Substitutions in a minibinder against an XRE family transcriptional regulator

The target is an XRE family transcriptional regulator from Alphaproteobacteria.

Target sequence: MPRSSPAIAVMPEAVMSSLVLFGAHLRTARQRRDESLRTMAARIGTSIPTLRRMEAGDPKVAIGVYATALWIFGKASTLGDILEPASDEYATMLDVDRADRRRARR

Starting binder sequence: SERELERVENRIEDRIHALESKAEPSQKPFFEALHAFVDNFFLAGGKGDPEDLRAAHRAVVENHPATDEARALADEVLERFLEVAAQ

Modelled complex:
């Protein structure tokens, strides 16, 4: 399948807003720990300009860079827990619907 | 100390970031050059010959369009670097 339009080019405004907010929170977390862009970029294994872009919410920065930053802040499990099956309300609703249909057929 | 140098670095970056967030897009090359000037100084450990620092500063302010406020910030950054490098 051709990829003639990158997802970034058509990204919903709400997604971009969420990334900007996330970048701002990453910047705040670093600064509250008195770490410079230089030091944090070295810990992540990225360049200072890339870290600056991540803190601006740039969707072109690799998800691995964002995830490594979360790990440094002790939040790697938080990323992995997004859409945890027990907390996925939509999928839970689908499971209830399936159970109801099975009972109705019995 | 290394931690104190990082705090100085962060204060300078915060001032640049605040001004950059309000800047017209036409100033983007100025801020990119200013960021490079700052990044290079701290990557070098907060060191540099005064004449080299003055030359790098001139390259930022003379080659890139900027408001008087942005140029004043670049001047303050140079003064801070000369102070830090003299320690």
């Amino acid at each position: 399948m051709p990829r003639s339009s990158p997802a970034i080019a058509v990204m919903p405004e709400a997604v971009m807003s969420s990334l900007v907010l996330f970048g701002a929170h990453l910047r705040t977390a670093r600064q509250r720990r008195d770490e410079s862009l230089r030091t944090m970029a070295a810990r992540i294994g990225t360049s200072i300009p890339t870290l600056r872009r991540m803190e601006a919410g740039d969707p072109k920065v690799a998800i691995g860079v964002y995830a490594t930053a979360l790990w440094i802040f002790g939040k790697a499990s938080t990323l992995g827990d997004i859409l945890e099956p027990a907390s996925d309300e939509y999928a839970t609703m689908l499971d209830v619907d399936r159970a109801d249909r099975r009972r109705a057929r019995r | 100390s290394e931690r104190e140098l990082e705090r100085v670095e962060n204060r300078i970056e915060d001032r640049i970031h605040a001004l950059e967030s309000k800047a017209e897009p036409s100033q983007k090359p100025f801020f990119e050059a200013l960021h490079a000037f700052v990044d290079n100084f701290f990557l070098a450990g907060g060191k540099g010959d005064p004449e080299d620092l003055r030359a790098a500063h001139r390259a930022v302010v003379e080659n890139h369009p900027a408001t008087d406020e942005a140029r004043a910030l670049a001047d303050e950054v140079l003064e801070r670097f000369l102070e830090v490098a003299a320690q």

Every structure and binding outcome described here comes from a computer prediction rather than a measurement.

What happens if the binder takes N to S at position 10, in helix 1, and L to M at position 43, in helix 2? The result is a large predicted loss against the starting design, with no reliable placement on the target. N10 had hydrogen bonded to the target's R30 and E35 backbone, while L43 rested against its R38 and I48. Serine may be too short, or methionine too flexible, but this candidate cannot separate them.

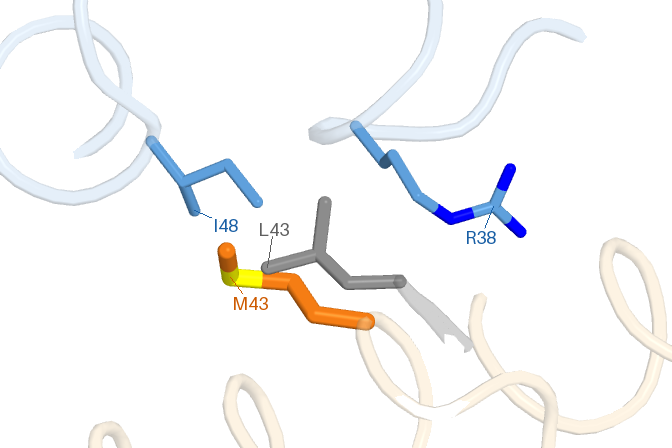
L to M at binder position 43 beside target R38 and I48, with the old side chain gray, the new one orange and target residues blue. The close-ups each come from a single predicted structure, whose polar contacts are dashed; a bond that most other predictions lack is treated as absent in the text.

How does E to Y at position 13, in helix 1, fare? It is expected to reduce affinity sharply, and the model finds no convincing complex. E13 had lain against target L37 and formed a salt bridge with R52. Tyrosine removes the negative charge and adds a bulky ring, either of which could be responsible.

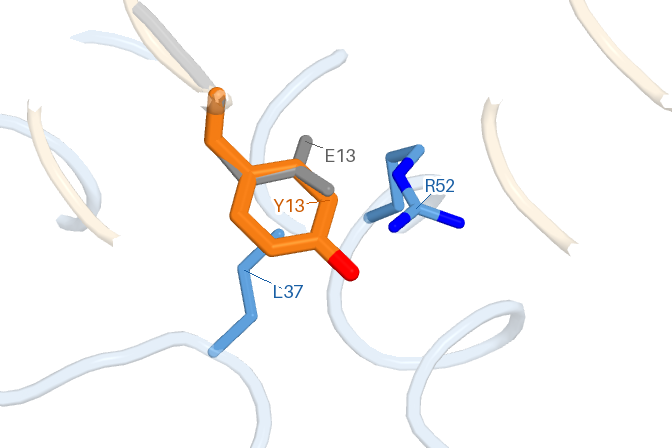
E to Y at position 13, laid onto the earlier pose, near target L37 and R52.

What about E to D at position 2, in helix 1, with D to E at position 39, in helix 2? A large loss is predicted, and the binding position becomes uncertain. E2 had no lasting contact, whereas D39 touched target I48 and paired with R52. Suspicion therefore falls on position 39, where the acid's reach may matter as well as its charge.

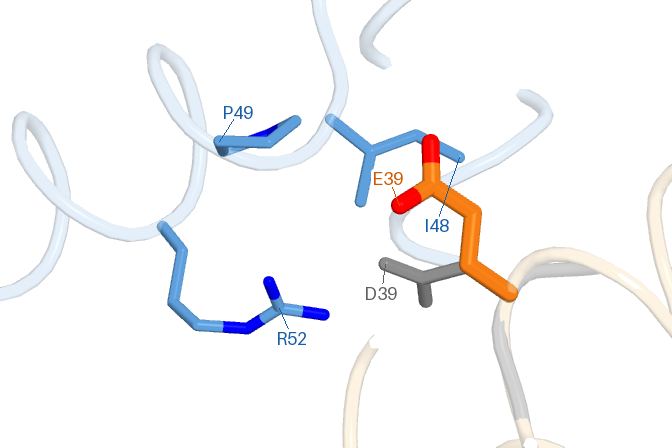
D to E at position 39, laid onto the earlier pose, near target I48, P49 and R52.

Where do E to A at position 6 and E to Q at position 13, both in helix 1, take us? To a predicted loss. A6 still touches target S36 but cannot keep the hydrogen bond to T39. Q13 stays against L37 but, being neutral, gives up the R52 salt bridge. Binder E9 also loses its bridge to target R38, and a new one between binder R3 and target D34 apparently does not compensate.

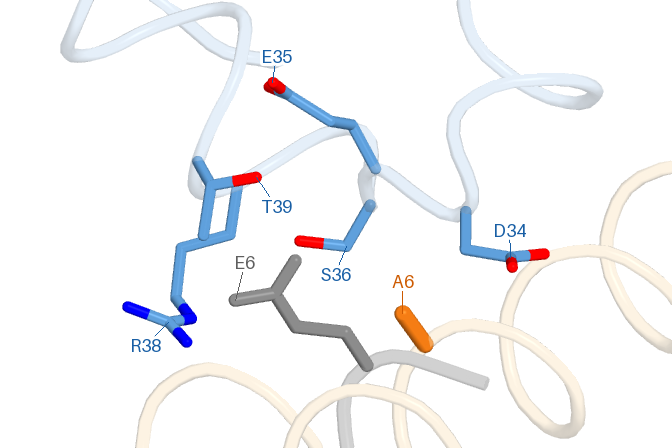
E to A at position 6, with target D34, E35, S36, R38 and T39.

What does H to F at position 17, in helix 1, do? It brings a predicted gain, and this candidate replaces the starting design as the current lead. Both rings lie against target R27, so the contacts alone do not explain the difference. Phenylalanine's larger, nonpolar face may be a better partner for arginine's flat, charged end.

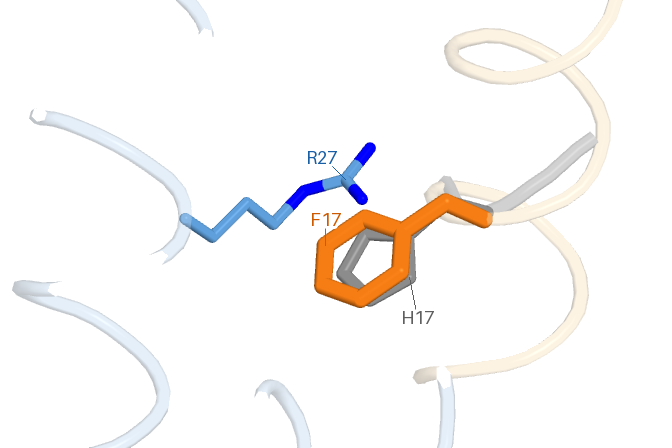
H to F at position 17 beside target R27.

Suppose we add E to N at position 6 and H to N at position 35, in helix 2? The pair is expected to enhance affinity, and both substitutions join the current lead. E6 had hydrogen bonded to target S36 and T39, while N6 bonds to R38 and the D34 backbone. N35 touches target R52, as histidine did. Binder R3 and R7 now form salt bridges with D34, perhaps helped by the removal of a nearby negative charge, though neither substitution can claim the gain alone.

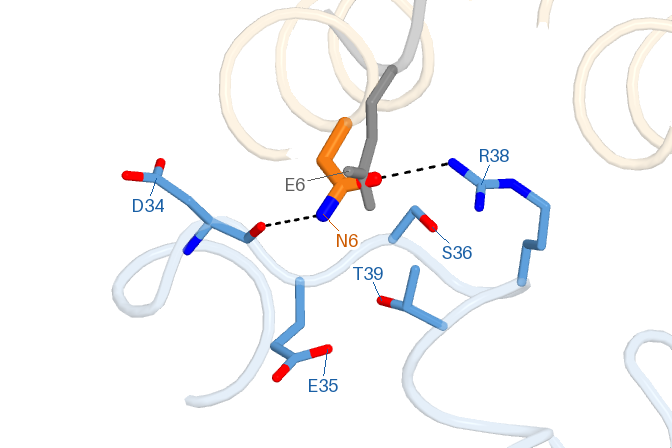
E to N at position 6, with target D34, E35, S36, R38 and T39.

What follows from R to S at position 3, in helix 1, and D to T at position 39? Predicted affinity falls steeply, and no dependable pose emerges. R3 had paired with target D34, and D39 with target R52. Small, neutral replacements can sustain neither salt bridge, which plausibly weakens both helices' hold.

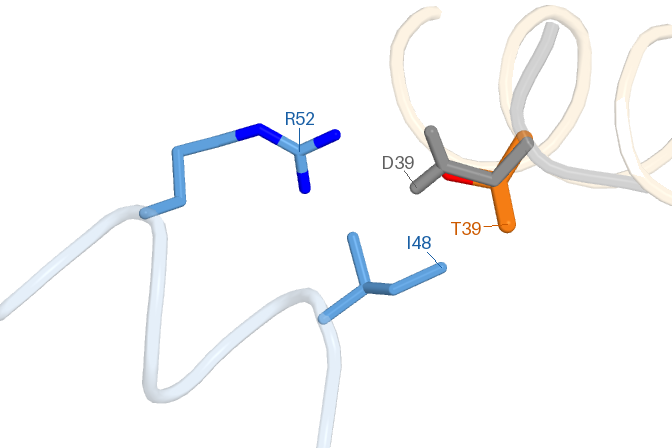
D to T at position 39 near target I48 and R52.

And F to Y at position 17 together with D to N at position 39? This is a large predicted loss. Y17 still lies against target R27, but N39 only grazes I48 and has no salt bridge to R52. Binder E20 picks up R52, while N35 loses it and the F42 backbone lets go of target R38. The missing charge is the likelier cause, although tyrosine's hydroxyl may contribute.

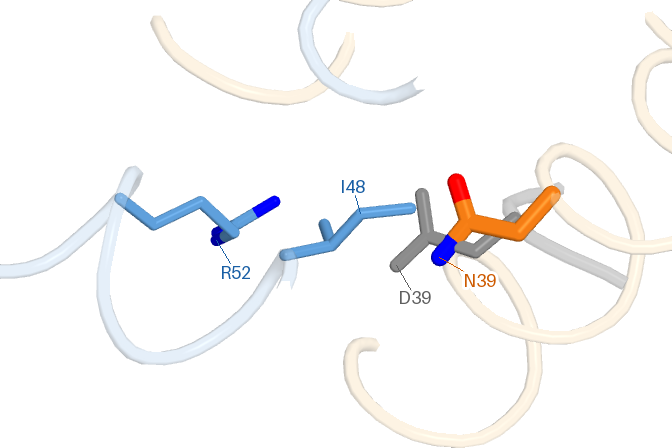
D to N at position 39 near target I48 and R52.

How does the binder respond to R to I at position 7, E to H at position 9, F to V at position 42 and L to A at position 43? Affinity is expected to drop heavily, with no trustworthy arrangement of the complex. In helix 1, R7 and E9 had formed salt bridges with target D34 and R38 respectively. In helix 2, F42 and L43 had pressed against R38. Removing charge and bulk together probably leaves that arginine poorly supported.

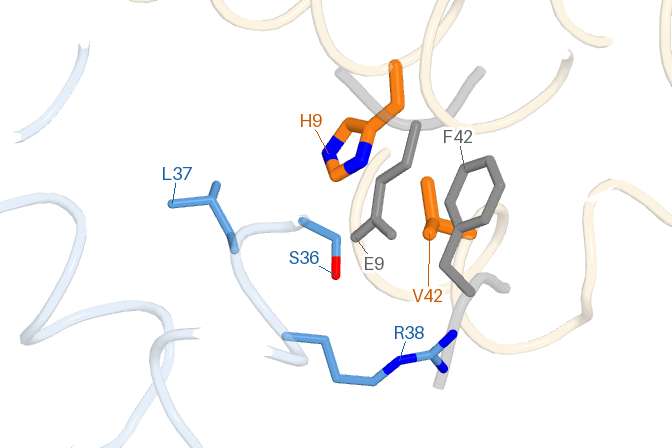
E to H at position 9 and F to V at position 42, with target S36, L37 and R38.

What of D to N at position 14 and R to M at position 15, in helix 1, with A to Q at position 70 and F to I at position 81, in helix 4? They give a predicted gain, and all are carried into the current lead. N14 trades a salt bridge with target R27 for a hydrogen bond and keeps its bond to Q31. The other substituted positions have no stable target contact before or after. Binder E13 gains links to target R30 and Q31, and N10 settles against Q31, while F42 slips away from R38. Helix 1 may be better seated, but the credit belongs to the group.

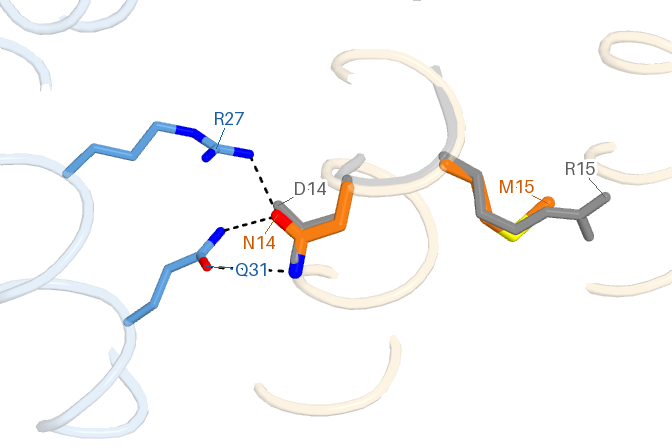
D to N at position 14 and R to M at position 15, with target R27 and Q31.

What would N to W at position 10 do? The prediction is a severe loss, without a credible binding position. N10 had touched target Q31 and hydrogen bonded to R30 and the E35 backbone. A small amide can both donate and accept such bonds, whereas tryptophan probably crowds the site and cannot reproduce them.

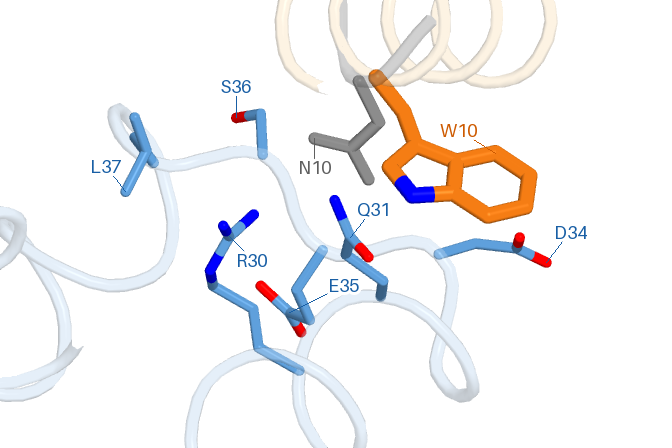
N to W at position 10, with target R30, Q31 and D34 through L37.

Now, what about E to G at position 2, R to M at position 3, E to V at position 13 and N to V at position 35? They are expected to reduce affinity greatly, leaving the pose unresolved. E2 only brushed target T39, but R3 paired with D34 and N35 touched R52. In the current lead, E13 bridges to target R27 and R30 and hydrogen bonds to Q31. Nonpolar replacements cannot supply those polar interactions, a likely reason for the loss.

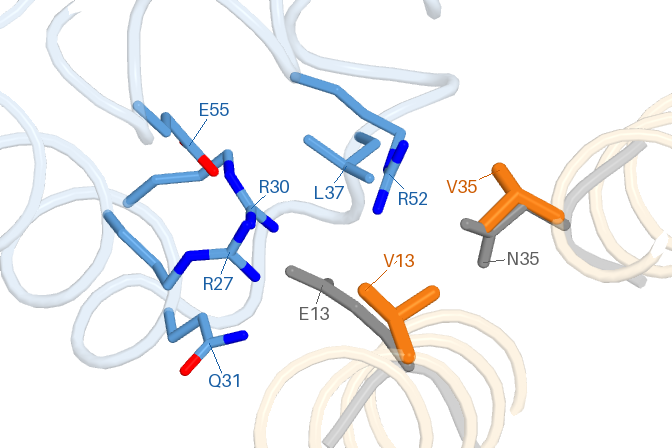
E to V at position 13 and N to V at position 35, with target R27, R30, Q31, L37, R52 and E55.

What comes of N to G at position 6, E to M at position 13, D to A at position 39 and F to I at position 42? A large predicted loss, with no settled complex. F42 had little contact with target R38, but N6 hydrogen bonded to it, and both acids paired with target arginines. Methionine would remove E13's possible repulsion from target E55, yet it also forfeits the salt bridges. Individual effects cannot be separated.

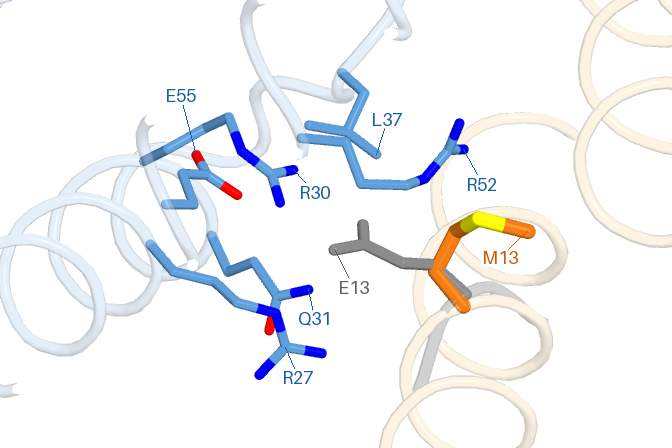
E to M at position 13, laid onto the earlier pose, with target R27, R30, Q31, L37, R52 and E55.

How do R to Y at position 3 and E to P at position 9 compare with the current lead? Their predicted affinity is far lower. Y3 makes no lasting contact where arginine paired with target D34. P9 still touches target S36 but loses the hydrogen bond to it and the salt bridge to R38, and binder N6 releases R38 too. Proline, lacking a backbone amide hydrogen, may also distort helix 1.

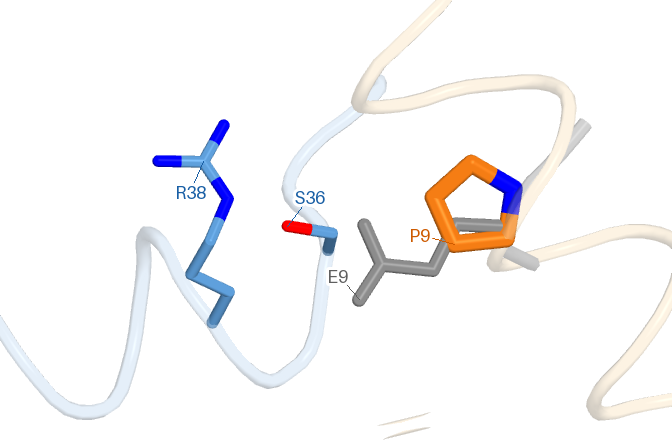
E to P at position 9 beside target S36 and R38.

What difference does N to Q at position 35 make? Predicted affinity is essentially unchanged, and the current lead keeps asparagine. Both amides rest against target R52, suggesting room for a slightly longer side chain but no benefit from it.

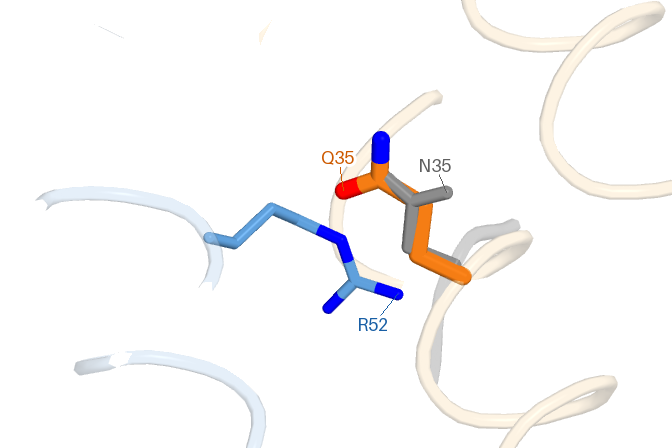
N to Q at position 35 beside target R52.

Suppose we combine E to K at position 2, E to P at position 13, F to V at position 17 and D to N at position 39? A major loss is predicted, and the binder cannot be placed with confidence. Position 2 was peripheral, but the acids that paired with target R27, R30 and R52 are gone, as is the ring against R27. Proline in the middle of helix 1 could compound the damage.

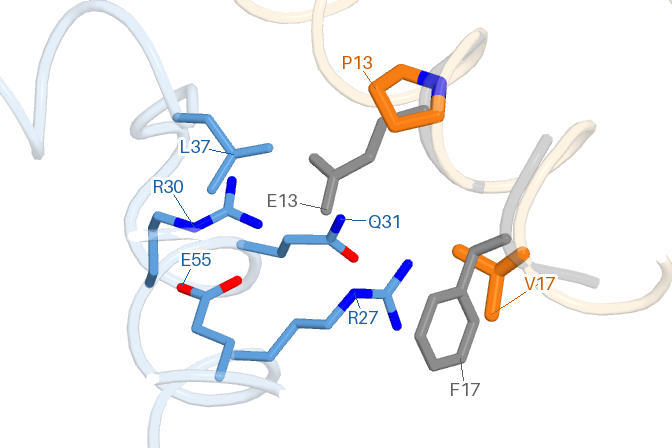
E to P at position 13 and F to V at position 17, laid onto the earlier pose, with target R27, R30, Q31, L37 and E55.

What does D to L at position 39 do by itself? It is expected to reduce affinity. Leucine keeps contact with target I48 and reaches R38, but cannot form the R52 salt bridge. Binder E20 takes up R52, while N35 loses it and L43 leaves I48. Extra nonpolar contact seems a poor exchange for a well-placed charge.

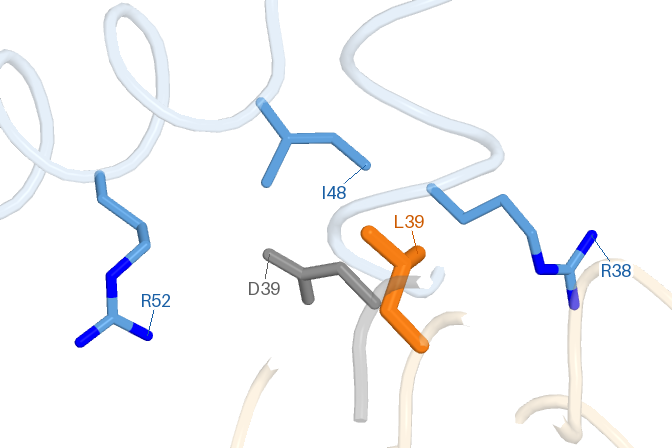
D to L at position 39, with target R38, I48 and R52.

And R to H at position 3 with F to W at position 42? The prediction stays about level, so neither is carried forward. H3 touches target D34 without the salt bridge, and binder N6 now leans against D34 too. W42, like phenylalanine, only skims target R38. The R3 bridge thus appears dispensable in this combination.

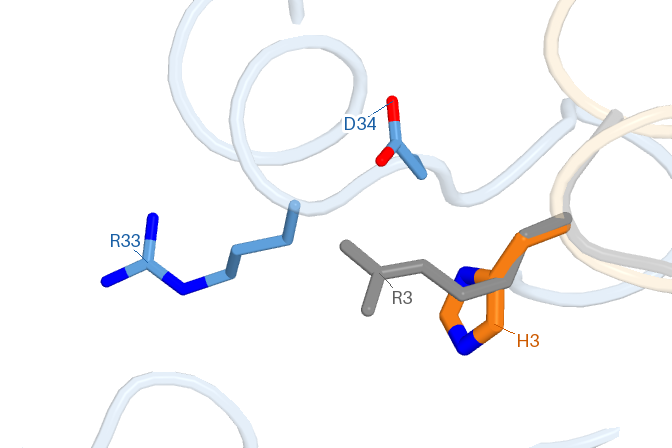
R to H at position 3 beside target R33 and D34.

What results from R to P at position 3, N to R at position 14, F to D at position 17 and F to Y at position 42? Together they produce a large predicted loss. P3 loses target D34, and R14 merely brushes Q31 where asparagine bonded to both Q31 and R27, perhaps because the two arginines repel. D17 exchanges ring contact for a salt bridge with R27, and the Y42 backbone bonds to target R38, but these additions apparently do not offset the losses.

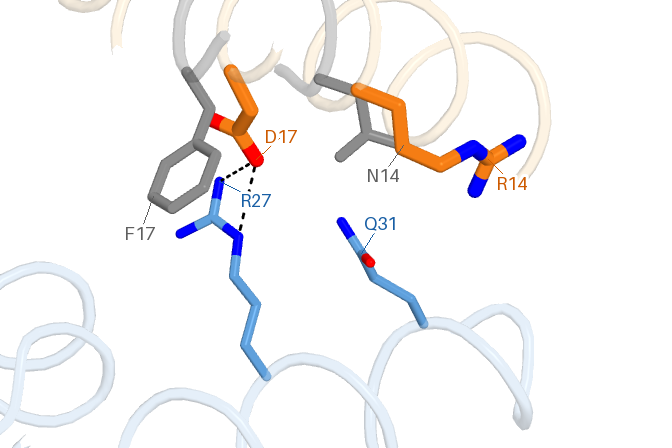
N to R at position 14 and F to D at position 17, with target R27 and Q31.

The best design overall therefore carries N6, N14, M15, F17, N35, Q70 and I81. It has a confidently modelled interface and a large predicted gain over the start.

Final binder sequence: SERELNRVENRIENMIFALESKAEPSQKPFFEALNAFVDNFFLAGGKGDPEDLRAAHRAVVENHPATDEQRALADEVLERILEVAAQ

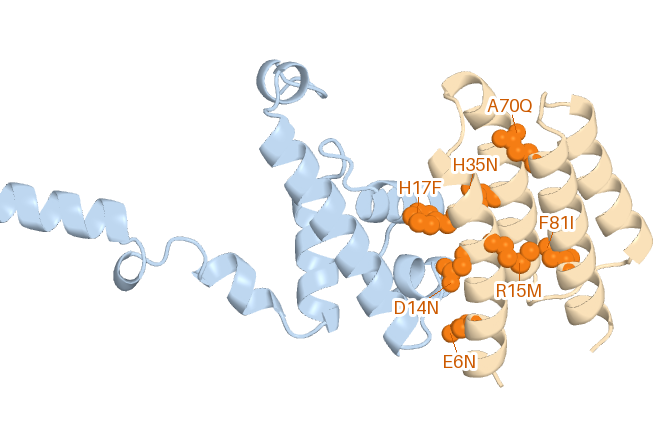
The whole final complex, with the target pale blue, the binder pale orange and side chains that differ from the start as orange spheres.

So what does this target want? The predictions favor acids at binder positions 9, 13 and 39, facing target R38, the R27 and R30 pair, and R52 respectively. Along helix 1, they favor small amides at positions 6, 10 and 14 for hydrogen bonding, phenylalanine at 17 against target R27, and arginine at 7 toward target D34. In helix 2, the favored design has leucine at 43 against target R38 and I48. Position 35 accepts either amide, and histidine at 3 is tolerated alongside tryptophan at 42.

The predictions most clearly discourage tryptophan at 10, tyrosine at 13 and leucine at 39, each tested alone. On the less certain evidence of combined substitutions, they also argue against other replacements for those acids, proline in helix 1, and arginine at 14 facing the target's own R27.